Researcher: The target is a CarD-like/TRCF RNAP-interacting domain-containing protein from unclassified Chloroflexota.

Target sequence: MTNKITIDLGDIYLVPNEKYDETHYHVVIVKSKDNWFLLVPLNSMEKLDHRLQDPACVLNPGEIPGLLKRKTQVTYKKSMLIKCNELLALIKSKDAKLITSTNGTTLEKIQQSITKSRKVPVEILDFYINNKMFA

Starting minibinder: LIELSDEELEEAKEKYRKNEEILKRMQKFARENPEHRKAAEELIENIKGILKDTQKLIDDAEFLAALQ

Modeller: Every structure and change in binding described here is a prediction, not a measurement.

Researcher: Is the N46Q+D53E design a poorer binder than the starting one?

Modeller: Yes, it is predicted to be far poorer. On binder helix 2, N46 hydrogen-bonds to the backbone of target T115 and S117, and D53 forms a salt bridge with target R118. Longer side chains may spoil that geometry, but the variant cannot be placed reliably, and neither substitution is isolated. The start remains the working design.

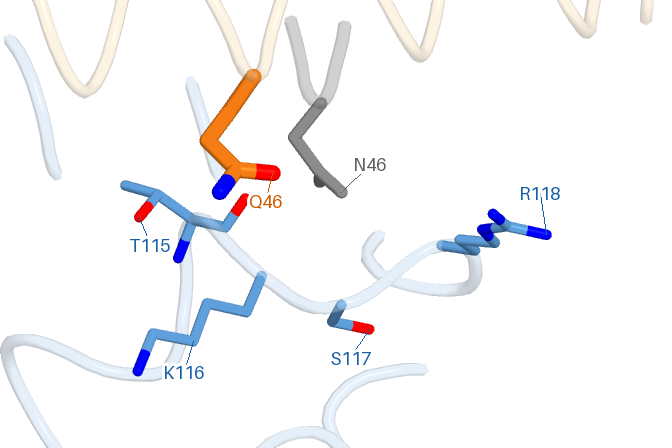
N46Q beside target T115, S117 and R118, with the old side chain gray, the new one orange and target residues blue. Dashes in these pictures mark polar contacts in a single prediction; the text follows the consensus of the predictions, so the two can differ.

Researcher: What is the expected effect of N19F+G49E?

Modeller: Essentially none, so neither is kept. On helix 1, F19 retains contact with target V122 and adds L125. On helix 2, E49 forms a salt bridge with target R118, which glycine only grazes. These extra contacts bring no net gain.

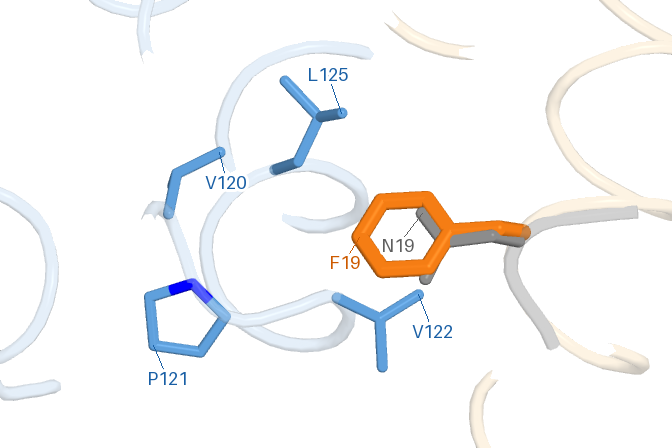
N19F beside target V122 and L125.

Researcher: Does F29Y+N46H hold the target more firmly?

Modeller: No, far less firmly in the prediction. Either ring at binder position 29, on helix 1, rests against target F134. H46 keeps the backbone hydrogen bonds and touches more of the target loop, while binder I47 loses target L125. The bulkier histidine may shift the helix.

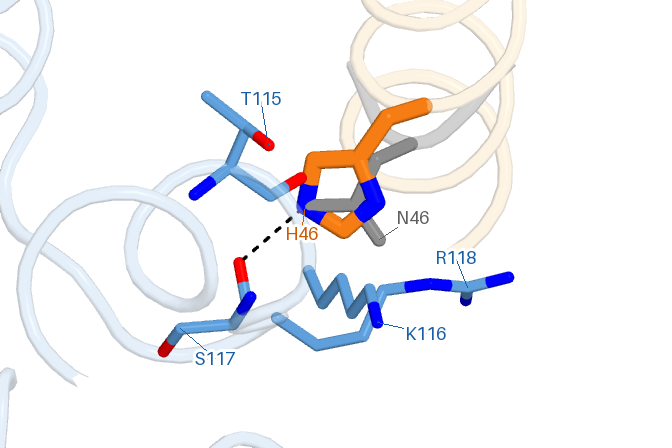
N46H beside target T115 through R118.

Researcher: Does I50E make a poorer binder?

Modeller: No, it is modelled as equivalent, and is not kept. This helix 2 position trades packing against target R118 for a salt bridge to it. Elsewhere, contacts are gained with target L125 and N130 and lost with V122 and I129, perhaps cancelling out.

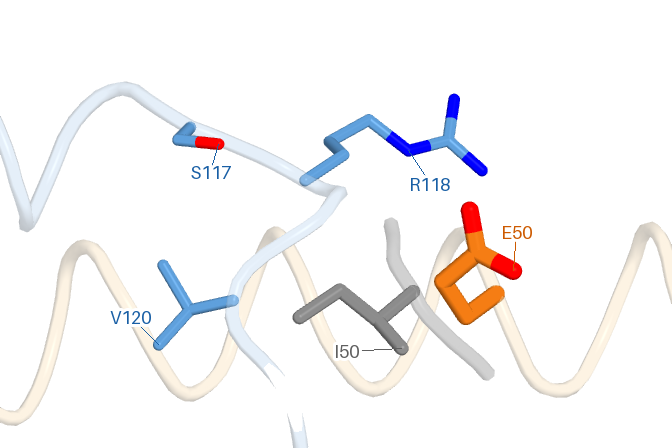
I50E beside target S117, R118 and V120.

Researcher: What should A39E do to binding?

Modeller: It is expected to make little difference, so alanine stays. From helix 2, glutamate lies against target M133, which alanine hardly reaches, but that contact alone seems insufficient.

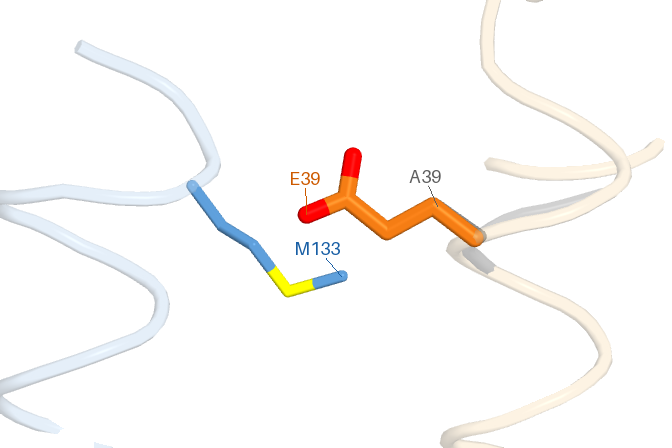
A39E beside target M133.

Researcher: Is the target bound more firmly with R25K?

Modeller: No, less firmly, as computed. R25 on helix 1 forms a salt bridge with target D126, whereas lysine makes no lasting contact. The charge is unchanged, so arginine's reach and broad guanidinium group probably matter.

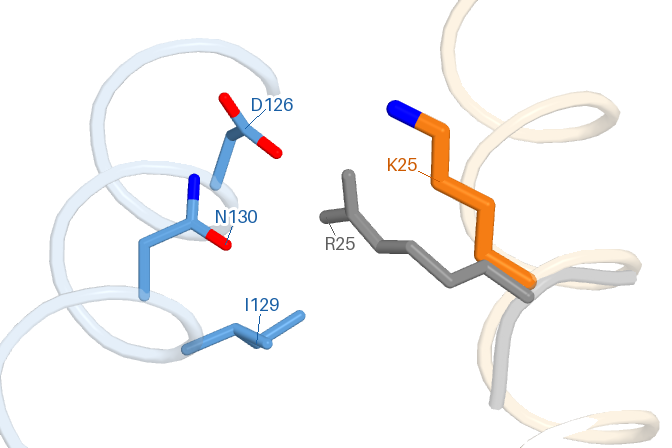
R25K beside target D126, I129 and N130.

Researcher: Is the L43I design a poorer binder?

Modeller: Yes, it is predicted to be poorer. L43 on helix 2 nestles among target T115, L125, I129 and M133. Isoleucine gains target F134 but loses L125, suggesting that branching nearer the backbone fits this largely hydrophobic patch less well.

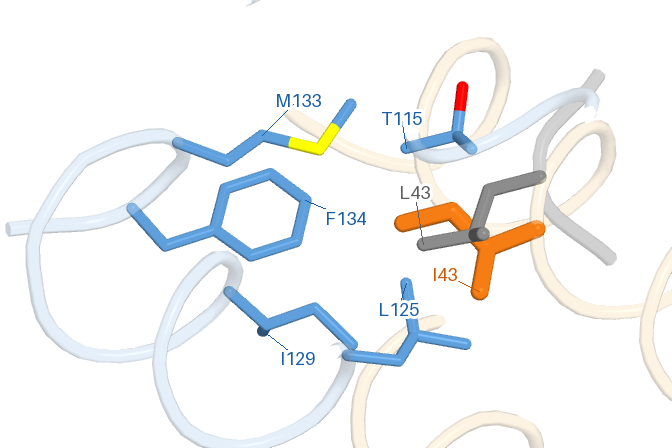
L43I among target T115, L125, I129, M133 and F134.

Researcher: What effect is expected from F29R+I50L?

Modeller: It is expected to diminish binding. R29 still touches target F134, and L50 still touches target R118, so the contacts do not explain the loss.

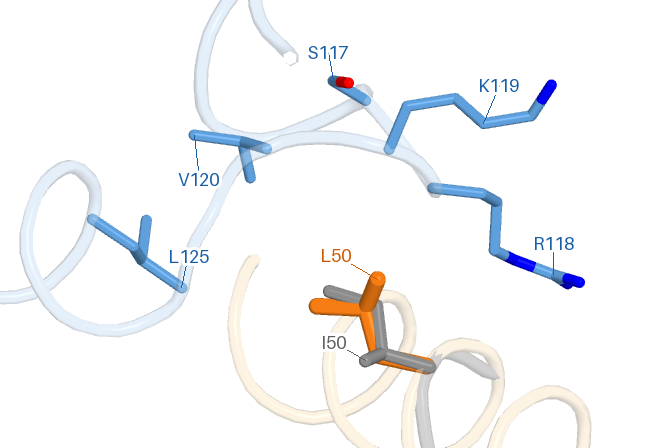
I50L beside target R118, V120 and L125.

Researcher: Does N19F alone give a firmer hold?

Modeller: Yes, the modelled hold is firmer, and this becomes the working design. Asparagine touches only target V122, while phenylalanine offers a nonpolar face to both V122 and L125. Binder N46 also gains a hydrogen bond to target R118. G49E may have offset this benefit earlier.

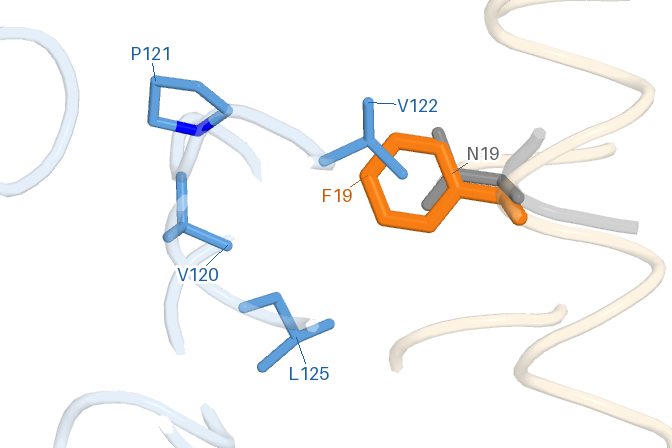
N19F beside target V120, P121, V122 and L125.

Researcher: Does adding F29Y make a poorer binder?

Modeller: No, predicted binding is equivalent, and F29 stays. Both rings meet target F134. That points to N46H as the likely problem in the earlier pair.

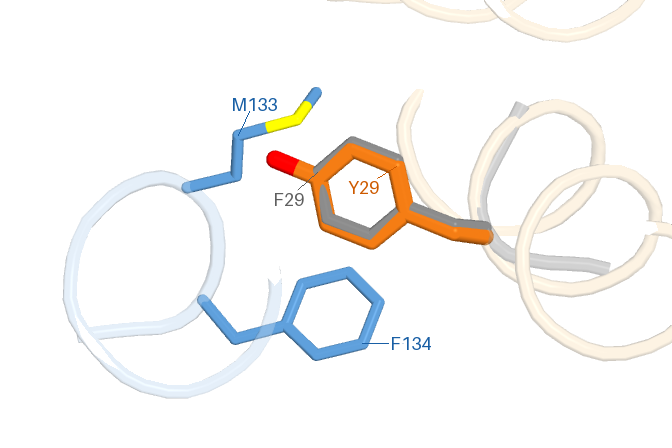
F29Y beside target M133 and F134.

Researcher: What is the expected effect of A39K?

Modeller: It is expected to enhance binding, and joins N19F in the working design. Alanine has no stable contact here, while lysine lies along target M133 and F134 and hydrogen-bonds to the M133 backbone. Glutamate cannot donate such a bond, which may explain the difference.

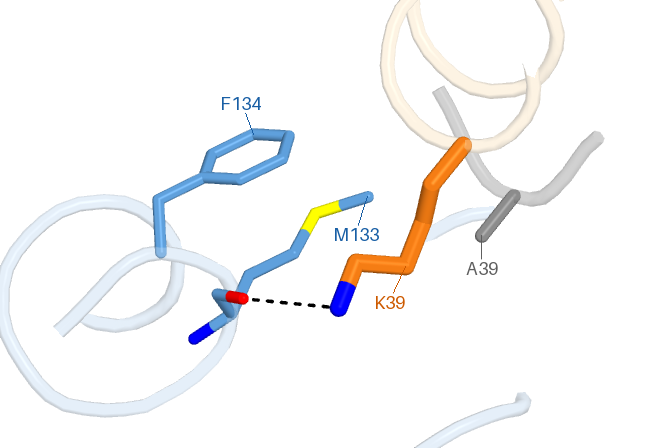
A39K beside target M133 and F134.

Researcher: Does F19L leave the target more firmly bound?

Modeller: No, the prediction is a far looser hold. In the working design F19 now touches just target V122, as leucine does. However, binder I22 loses target V122 and binder H36 loses target F134, while binder K15 and K39 find new contacts. The smaller side chain may let the binder settle differently.

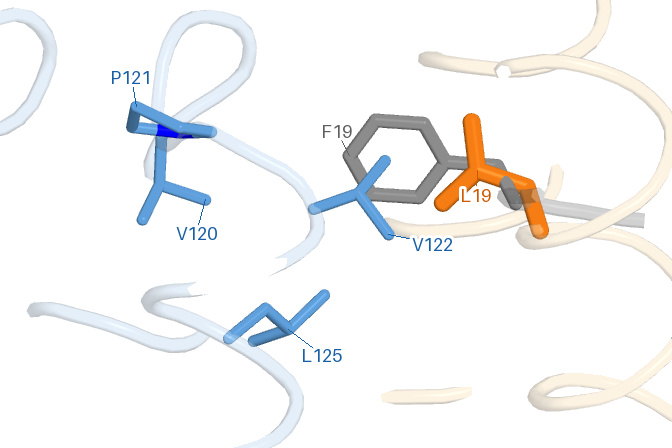
F19L beside target V122 and L125.

Researcher: Is F19Y poorer than the working design?

Modeller: Yes, it is computed to bind less well. Tyrosine keeps the contact with target V122 and adds hydrogen bonds to the backbone of V120 and V122. Perhaps these do not repay the cost of taking its hydroxyl out of water.

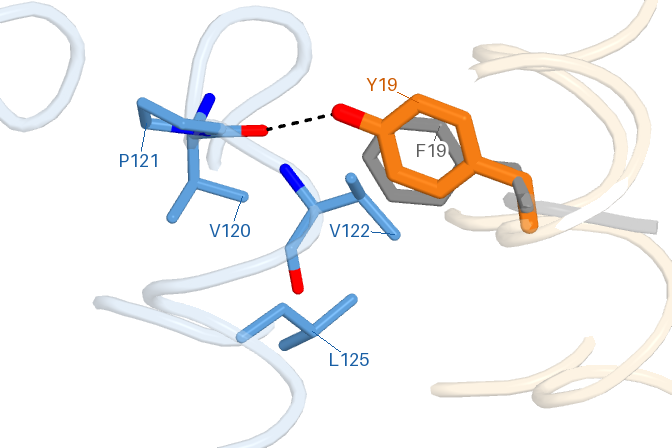
F19Y beside target V120 and V122.

Researcher: How should F29N+L43K affect binding?

Modeller: It is expected to diminish it greatly. N29 still meets target F134, but K43 gives up target L125 and I129 and hydrogen-bonds to Q112. A charge probably suits that hydrophobic patch badly, though losing the ring at binder position 29 may contribute.

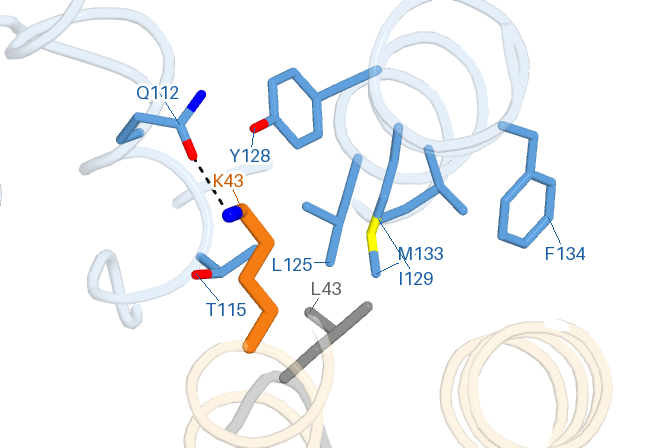
L43K among target Q112, T115, L125, I129 and M133.

Researcher: Is the hold firmer with L43Y+I47F?

Modeller: No, it is predicted to be far weaker. Binder L43 and I47 both touch target L125 from helix 2. Two aromatic rings may overcrowd that spot, but without a dependable model of this complex their contacts are unknown.

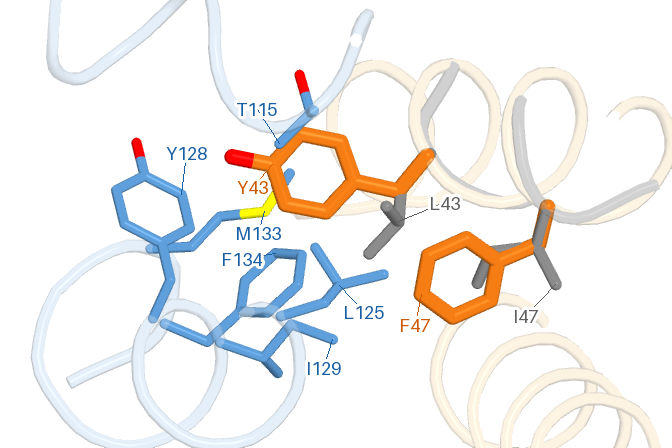
L43Y+I47F laid onto the earlier design's pose, near target T115, L125, I129 and M133.

Researcher: Does R25L+G49A give a poorer binder?

Modeller: Yes, poorer in the prediction. A49 rests against target R118, but L25 cannot form the salt bridge to target D126, and binder H36 loses target F134. The missing bridge is a plausible cause, as with R25K, though the pair does not isolate it.

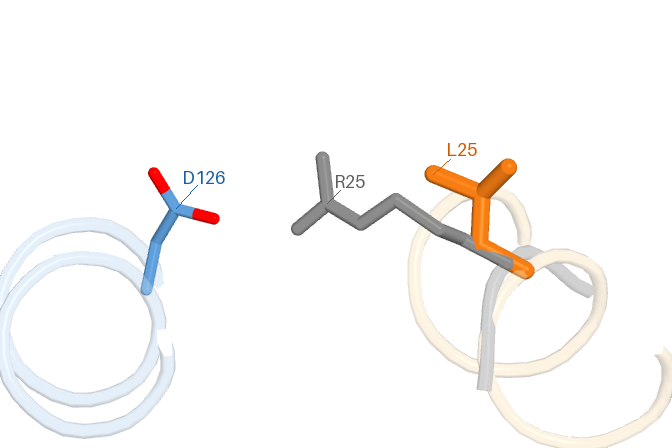
R25L beside target D126.

Researcher: What is expected of I22L+M26Q?

Modeller: It is expected to enhance binding, and both helix 1 substitutions are kept. L22 retains target V122 and D126 and adds L125 and I129. Q26 keeps target I129 but leaves F134, which binder A40 now touches. Broader hydrophobic coverage by leucine may help, but the credit belongs to the pair.

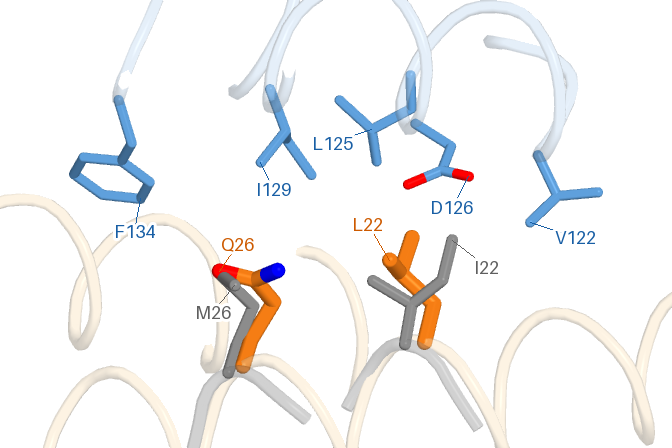
I22L+M26Q beside target V122, L125, D126, I129 and F134.

Researcher: Which design is best overall?

Modeller: The one carrying N19F+I22L+M26Q+A39K. It is predicted to bind far better than the start, with a confidently modelled interface.

Final sequence: LIELSDEELEEAKEKYRKFEELLKRQQKFARENPEHRKKAEELIENIKGILKDTQKLIDDAEFLAALQ

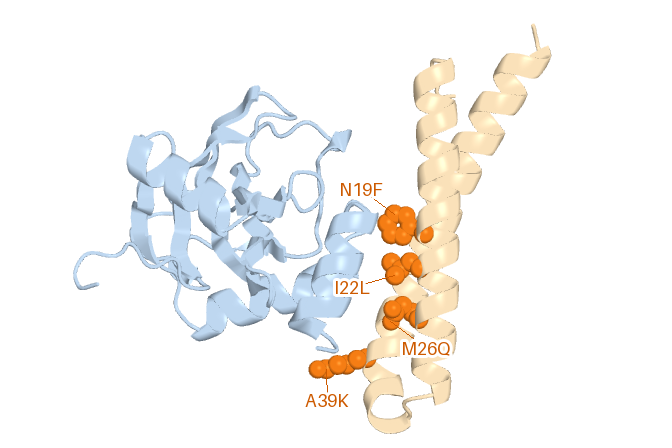
The final complex, with the target pale blue, the binder pale orange and side chains that differ from the start as orange spheres.

Researcher: What does this target want from a binder?

Modeller: The predictions favor closely fitted nonpolar side chains over target V122, L125, I129 and M133. On the binder, that means phenylalanine at 19, leucine at 43 alongside I47, and leucine at 22 paired with glutamine at 26. Phenylalanine or tyrosine at 29 suits target F134.

Around that core, they favor arginine at binder position 25 for target D126, lysine at 39 for target M133 and F134, and asparagine at 46 for the backbone of target T115 and S117. Binder I50 and D53 meet target R118, where additional salt bridges show no net benefit.

They disfavor leucine or tyrosine at 19, lysine at 25 and isoleucine at 43, however conservative these look. On the less direct evidence of paired substitutions, they also argue against enlarging N46, placing a charge at 43, or putting aromatic rings at both 43 and 47.